The target is a DUF4258 domain-containing protein from Candidatus Giovannonibacteria, possibly a single domain of the full protein. Its site spans a group of strands and the neighboring helices and loops, mixing hydrophobic and charged side chains.

Target sequence: MDYELTRHAKERMTERRISEKLLESAILHPNKLLYDEKDKIMFKKLYAGDKRLLIVVAERAKNNLKIITIIDTSKPEEYL

The binder is a 118-residue nanobody, numbered sequentially rather than by an antibody scheme.

Starting sequence: QVQLVQSGGGLVQAGGSLRLSCAASVRLSDLSVSGWYRQAPGKQRELVADIITGVLIFYADSGKGRFTISRDNAKNTVYLQMNRLKPEDTAVYYCHAIQRSDDDEDAWGQGTQVTVSS

Here is the predicted structure of the unmutated complex.
């Protein structure tokens, strides 16, 4: 699936040291996938031995996903 | 371009409370993400809380249990209620939003100083 990163999403990934490989893993093999009525998609991926959770927030564009932000937390049980 | 106008903030003693407000120039339902960041002197700006519209509210660990993000759709306003403030919460607080219609541009409020004295 093709995706593109917004400037904000790139900045968030740099701040949190999230690799593009991990981002792609979350999109391709999420632990949980959520939709809302306004074309927002959330990919939730456990990593680091299930101790951390990456949430990738995207909006569906015509032919791809636009990654608008990411959230990274050490408390996966609160947000999964 | 979304405009975000902040109010609130100021000087408060440790243990006190403040509520920050952020009025948006569009309906809040038109925002994909809205939330609060803060930046202390000499430090990197950090996420405090985010609303992912319709799906999730996230709190960073630094304010979890003390800070509450909320919104009033009728007033197009997002709030950050900060309780049990600590000197470590001293920072400039910024409202942030991403509108669904223009995907490469996010919007920032002008910033408001919060100073917590011991």
């Amino acid at each position: 699936m093709d995706y593109e990163l917004t400037r904000h999403a790139k900045e968030r990934m740099t701040e949190r040291r999230i690799s593009e490989k991990l981002l792609e893993s979350a999109i391709l093999h999420p632990n949980k996938l959520l939709y809302d009525e306004k074309d927002k998609i959330m990919f939730k991926k456990l990593y680091a031995g299930d101790k951390r959770l990456l949430i990738v927030v995207a909006e569906r564009a015509k032919n791809n996903l636009k990654i608008i932000t990411i959230i990274d937390t050490s408390k996966p049980e609160e947000y999964l | 371009q979304v405009q975000l106008v902040q109010s609130g903030g100021g000087l408060v003693q440790a243990g006190g409370s403040l509520r920050l407000s952020c009025a948006a120039s569009v309906r809040l339902s038109d925002l994909s993400v809205s939330g609060w960041y803060r930046q202390a002197p000499g430090k990197q700006r950090e996420l405090v809380a985010d609303i992912i519209t319709g799906v999730l509210i996230f709190y960073a660990d630094s304010g979890k249990g003390r800070f509450t993000i909320s919104r009033d759709n009728a007033k197009n306003t997002v709030y950050l209620q900060m309780n049990r403030l600590k000197p470590e919460d001293t920072a400039v607080y910024y409202c942030h939003a991403i509108q669904r219609s223009d995907d490469d541009e996010d919007a920032w409020g002008q910033g408001t100083q919060v100073t917590v004295s011991s």

All structures and binding effects here are computed; none comes from an experiment. Each variant is built on and compared with the reference, the best design so far, which is initially the starting sequence.

## Positions 50 and 52

Is predicted binding lower or higher after D50E/I52L?

Lower. In CDR2, Ile52 packs against the target's Lys40, Val57 and Ile71, whereas leucine keeps only Val57, suggesting that the branching of the side chain matters. Asp50 has no steady contact, and Glu50 only grazes the target's Thr69. Binder Val33 and Asp103 also lose contacts. Neither substitution is kept.

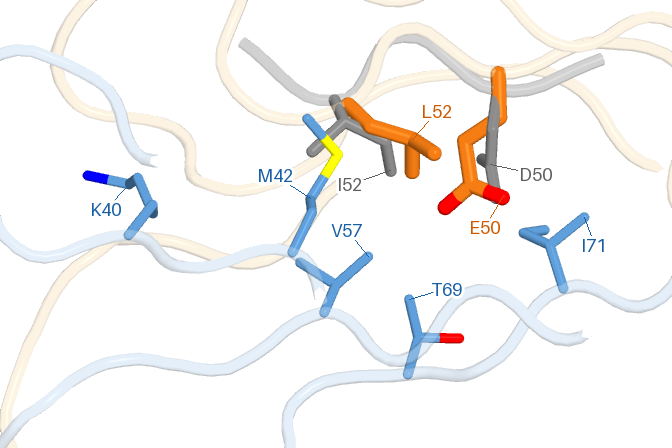
D50E/I52L near target Lys40, Val57, Thr69 and Ile71, with old side chains gray, new ones orange and target residues blue. Each close-up shows one of several predicted models, with close polar atoms joined by dashes; only those that persist from model to model count as bonds in the text.

## Positions 52 and 59

Does I52Q/Y59R come out better, worse or tied in the prediction?

Much worse, with no reliable placement on the target. Glutamine brings a polar amide to Ile52's largely hydrophobic patch, which may be costly. Binder Tyr59, whose backbone hydrogen-bonds to the target's Tyr79, changes too, so the blame cannot be divided.

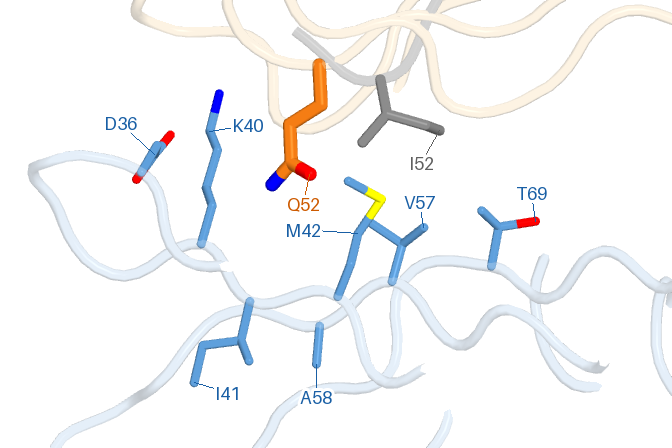
I52Q among target residues including Lys40, Met42 and Val57.

## Positions 104 and 106

True or false: D104E/D106N is predicted to weaken binding.

True, and greatly; the binding mode becomes uncertain. In the reference's CDR3, Asp104 skims the target's Thr6 and Arg7, while Asp106 hydrogen-bonds to its His8. These contacts do not explain why such conservative substitutions cost so much.

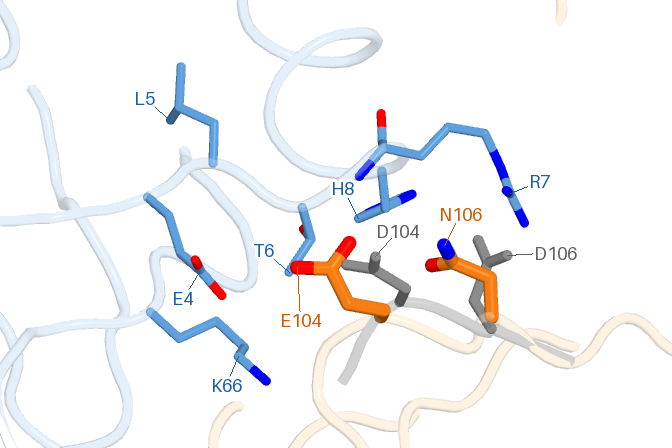
D104E/D106N overlaid on the reference pose near target Thr6, Arg7 and His8.

## Position 100

True or false: the R100N variant is expected to bind less tightly than the reference.

True, and it has no dependable pose. Arg100 in CDR3 lies near the target's Lys38, so removing its positive charge might seem helpful. Any relief is apparently outweighed by something the reference's contacts do not reveal.

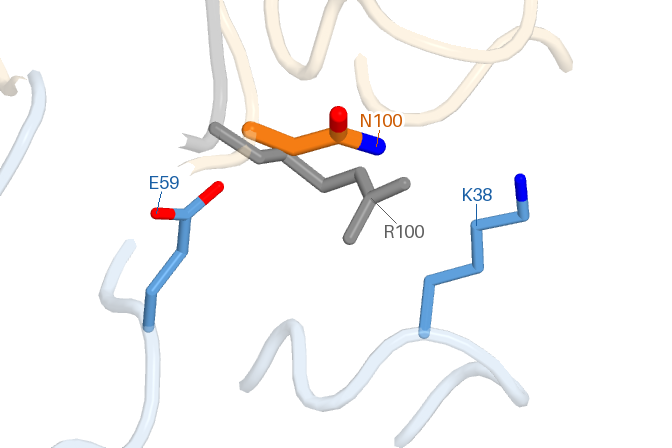
R100N overlaid on the reference pose beside target Lys38 and Glu59.

## Positions 32 and 58

Does S32A/F58D lower or raise predicted binding?

It lowers it sharply, leaving the pose unresolved. Ser32 in CDR1 hydrogen-bonds to the target's Glu59, and Phe58 in CDR2 rests on its Ile71, Thr73 and Tyr79. Alanine lacks the hydroxyl, and aspartate puts a charge where a nonpolar ring sat. Either could be responsible.

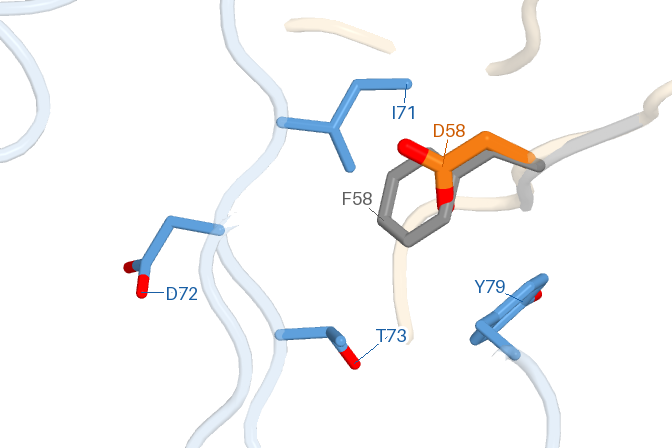
F58D overlaid on the reference pose by target Ile71, Thr73 and Tyr79.

## Position 56

Is L56W predicted to be better, worse or a tie?

Far worse, and no convincing complex emerges. Leu56 in CDR2 sits against the target's Met42 and Tyr79. Tryptophan is also hydrophobic, but its rigid double ring may be too bulky for this space.

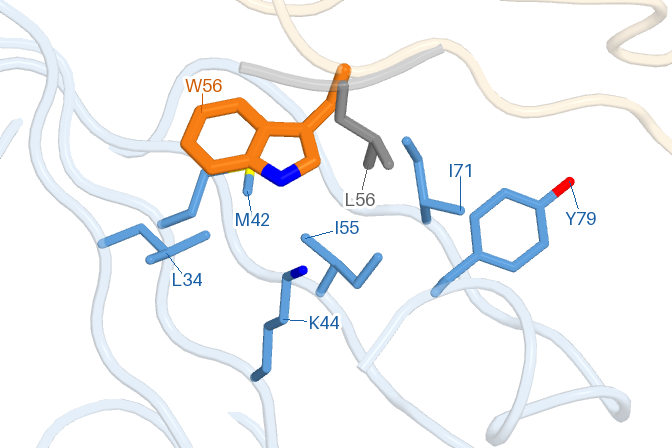
L56W overlaid on the reference pose near target Met42 and Tyr79.

## Isoleucine at 58

True or false: F58I makes the nanobody a weaker predicted binder.

True, by a wide margin, and its placement is doubtful. Isoleucine preserves hydrophobicity but probably cannot cover the target's Ile71, Thr73 and Tyr79 as the flat ring of Phe58 does.

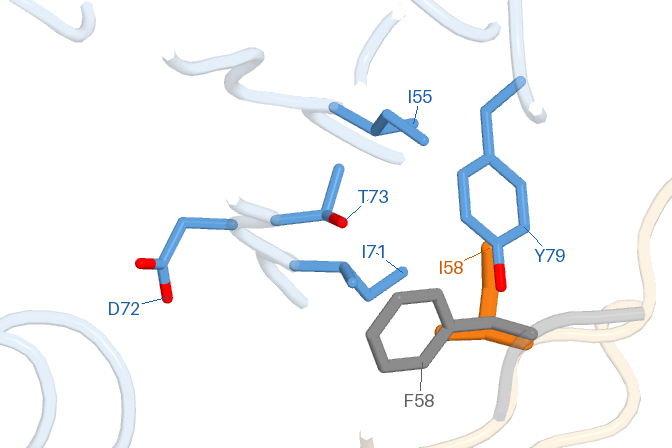
F58I beside target Ile71, Thr73 and Tyr79.

## Valine at 58

True or false: the F58V variant is modelled as binding less tightly than the reference.

True, much less tightly, again without a trustworthy pose. Valine is shorter still, supporting the inference that this patch needs the reach and shape of phenylalanine.

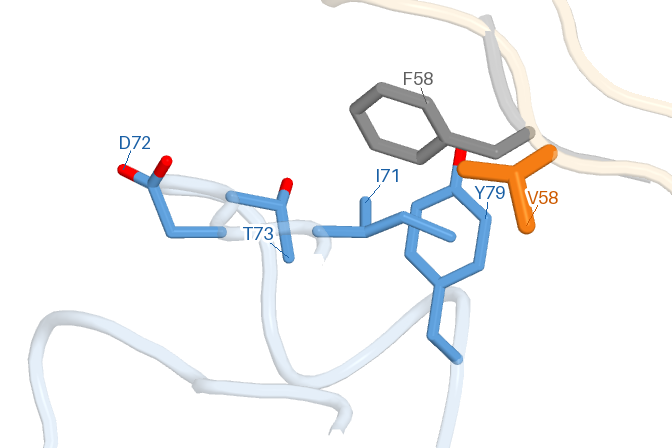
F58V beside target Ile71, Thr73 and Tyr79.

## Position 104

Is predicted binding lower or higher after D104Y?

Much higher. Where Asp104 makes only glancing contact, tyrosine packs against the target's Thr6, Glu59, Lys66 and Ile68 and hydrogen-bonds to Glu59. A large ring tipped with a hydroxyl seems well suited to this partly nonpolar, partly charged surface.

Elsewhere, binder Tyr37 and His96 add contacts with the target's His8, and Arg100 no longer sits close to its Lys38. The costs are binder Val33's packing on Ile68 and Asp103's salt bridge to Lys66. This variant becomes the reference.

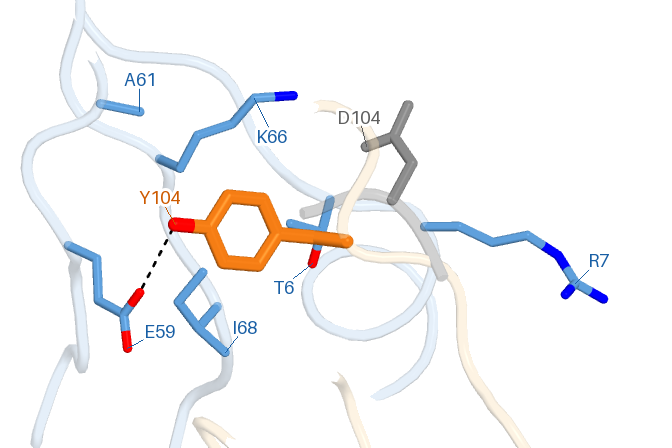
D104Y among target Thr6, Glu59, Lys66 and Ile68.

## Position 106

Does D106S rate as better, worse or a tie in predicted binding?

Much worse, with the pose left in doubt. Asp106 packs against and hydrogen-bonds to the target's His8, although it also lies near the like-charged Glu11. Serine removes that repulsion but offers less to pack against; the contacts do not settle why it fares so poorly on this reference.

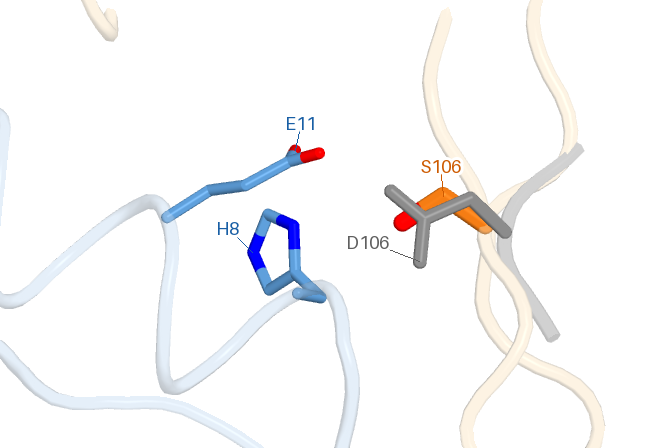
D106S overlaid on the reference pose near target His8 and Glu11.

## Positions 57 and 102

True or false: I57F/D102P weakens predicted binding.

True. In CDR2, Phe57 only brushes the target's Tyr79, as Ile57 does. In CDR3, Pro102 gives up Asp102's faint contact with the target's Lys66 and may constrain the loop. Binder Asp61 also loses its salt bridge to Lys75. The reference stands.

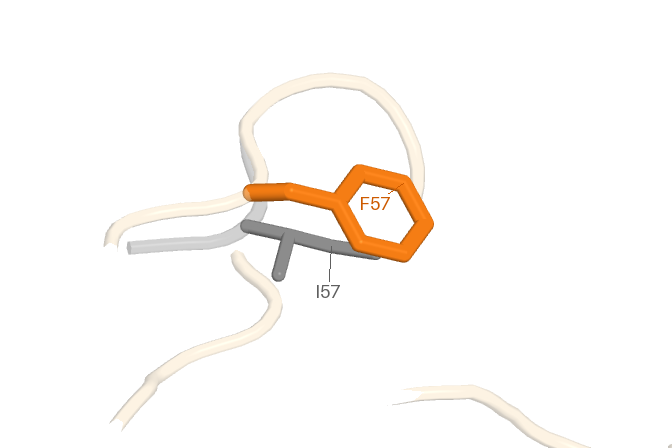
I57F, with no target residue near enough to be drawn.

## Tryptophan at 100

True or false: the R100W variant is expected to bind less tightly than the reference.

True, far less tightly. In the current reference, Arg100 forms salt bridges with the target's Asp39 and Glu59. Tryptophan still packs on Glu59 but cannot pair with either charge, a likely cause of the drop. Binder Val55 and Lys64 lose contacts as well.

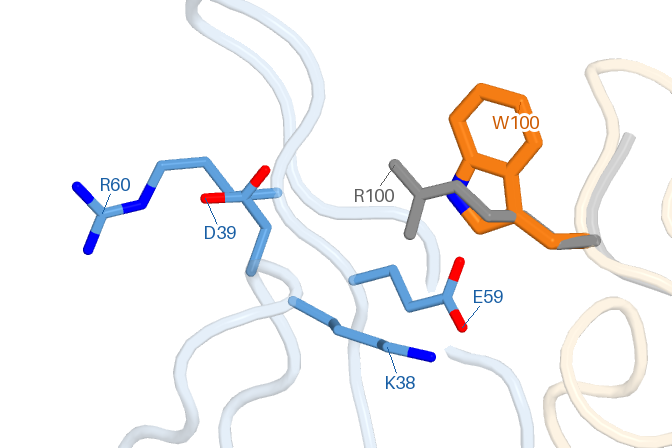
R100W near target Asp39 and Glu59.

## Positions 57 and 59

Does I57E/Y59I lower or raise predicted binding?

It raises it. In the reference, both CDR2 residues are only marginally in contact with the target's Tyr79. Glu57 remains so, but Ile59 restores the backbone hydrogen bond seen at the start. In the framework, Asp61 trades its salt bridge to the target's Lys75 for hydrogen bonds to Thr73 and the Ser74 backbone, while binder Lys64 packs on Lys75.

This stretch of the binder may simply seat better, though neither substitution can be credited alone. Both enter the reference.

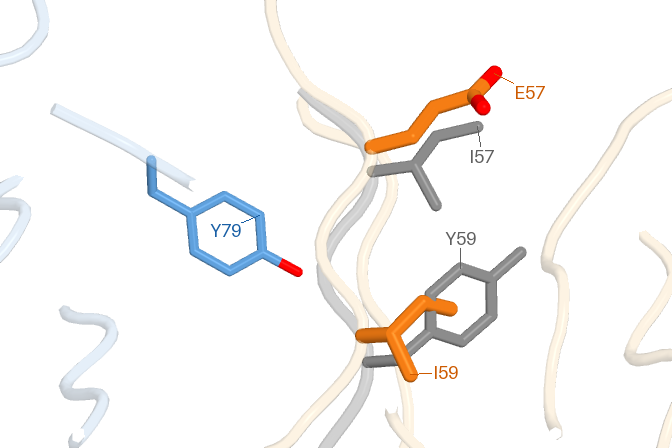
I57E/Y59I beside target Tyr79.

## Serine at 106

On the reference carrying I57E/Y59I and D104Y, is D106S predicted to be better, worse or a tie?

Better. Serine keeps the hydrogen bond to the target's His8, sheds Asp106's packing there and removes the negative charge near Glu11. Binder Asp102 gains a backbone hydrogen bond to Lys66, while binder His96 loses its hydrogen bond to His8.

Charge relief may help, but it cannot explain why the same substitution did so badly before I57E/Y59I. The benefit appears to depend on the background. Ser106 is carried forward.

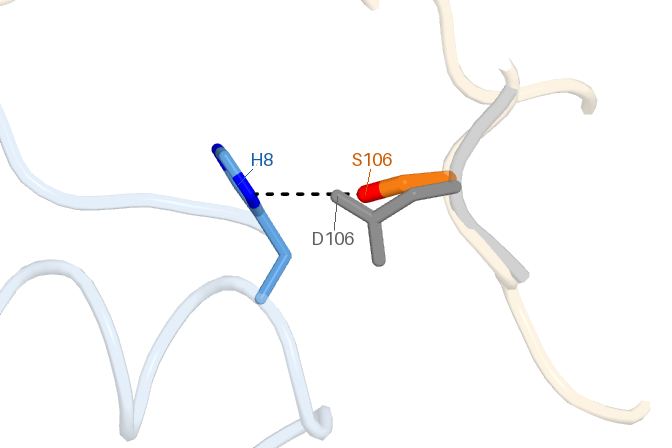
D106S beside target His8.

## Positions 58 and 104

True or false: F58H/Y104N is predicted to make binding weaker.

True, much weaker, and no credible pose is found. Histidine is smaller and more polar than Phe58, which covers the target's Ile71, Thr73 and Tyr79. Asparagine lacks the ring that Tyr104 lays against Thr6, Glu59, Lys66 and Ile68. Both losses may contribute.

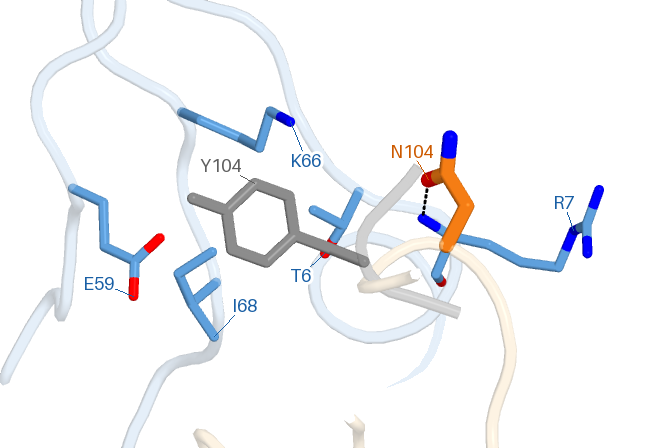
Y104N near target Thr6, Glu59, Lys66 and Ile68.

## Positions 100 and 104

True or false: the R100T/Y104K variant is modelled as binding less tightly than the reference.

True, by a large margin. Thr100 has no lasting contact, forfeiting Arg100's salt bridges to the target's Asp39 and Glu59 and its hydrogen bonds to the Lys38 and Arg60 backbones. Lys104 retains much of tyrosine's packing and forms a salt bridge with Glu59. Losing arginine therefore looks the likelier cause, although the pair cannot prove it.

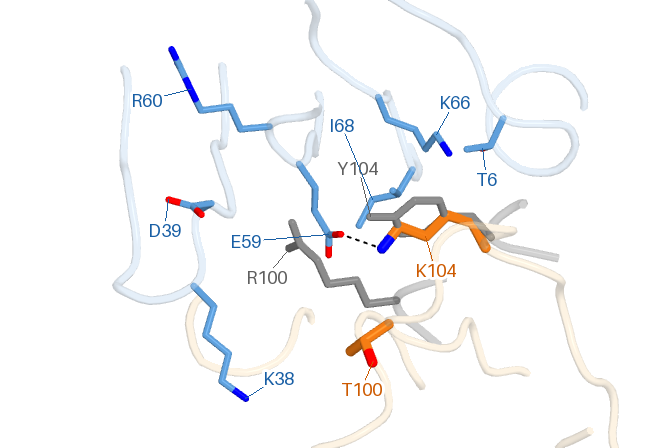
R100T/Y104K near target Asp39, Glu59, Lys66 and Ile68.

## Leucine at 106

Is predicted binding lower or higher after S106L?

Lower. Leucine cannot reproduce Ser106's hydrogen bond and scarcely meets the target's His8. Framework Tyr37 loses its hydrogen bond to His8 and its packing on Arg12, and binder His96 no longer packs on His8. A bulky nonpolar group probably disturbs this polar cluster, and serine stays.

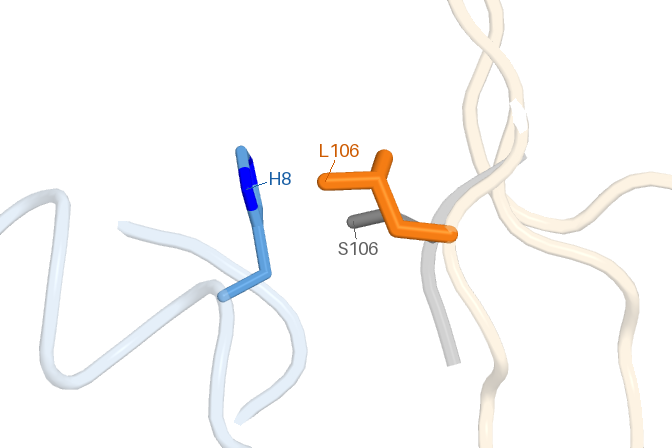
S106L beside target His8.

## The resulting design

The best design overall carries I57E/Y59I/D104Y/D106S. It is predicted to bind far better than the start, with a confidently modelled interface.

Final sequence: QVQLVQSGGGLVQAGGSLRLSCAASVRLSDLSVSGWYRQAPGKQRELVADIITGVLEFIADSGKGRFTISRDNAKNTVYLQMNRLKPEDTAVYYCHAIQRSDDYESAWGQGTQVTVSS

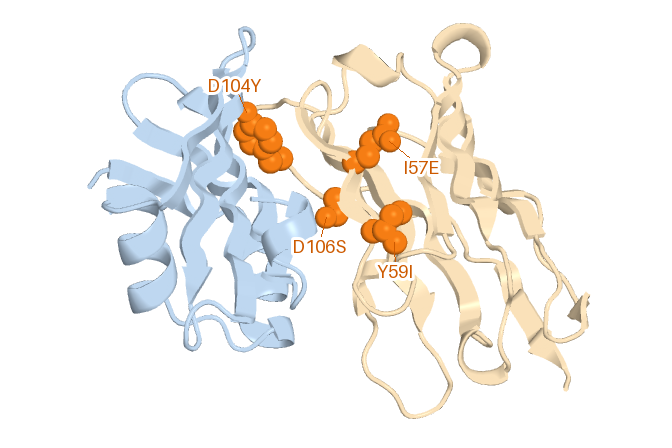
The final complex, with the target pale blue, the binder pale orange and side chains that differ from the start as orange spheres.

## What the target wants

The predictions favor a closely fitted hydrophobic CDR2: Ile52, Val55, Leu56 and Phe58 against the target's Lys40, Met42, Val57, Ile71 and Tyr79. They disfavor tryptophan at 56 and smaller aliphatic residues at 58. Replacing Ile52 also looks risky, though it is only tried in pairs.

In CDR3, they favor a long, positive arginine at 100 for the target's Asp39 and Glu59, and tyrosine at 104 to combine packing with a hydrogen bond. Neutral replacements at 100 are best avoided. Position 106 appears to need a small hydrogen-bonding partner for the target's His8 rather than leucine, with serine preferred over aspartate only once Glu57 and Ile59 are present.

That pair accompanies closer framework contacts from Asp61 and Lys64. Binder Ser32, Tyr37, Arg45 and Glu105 supply further polar contacts in the final model, but their individual importance is untested.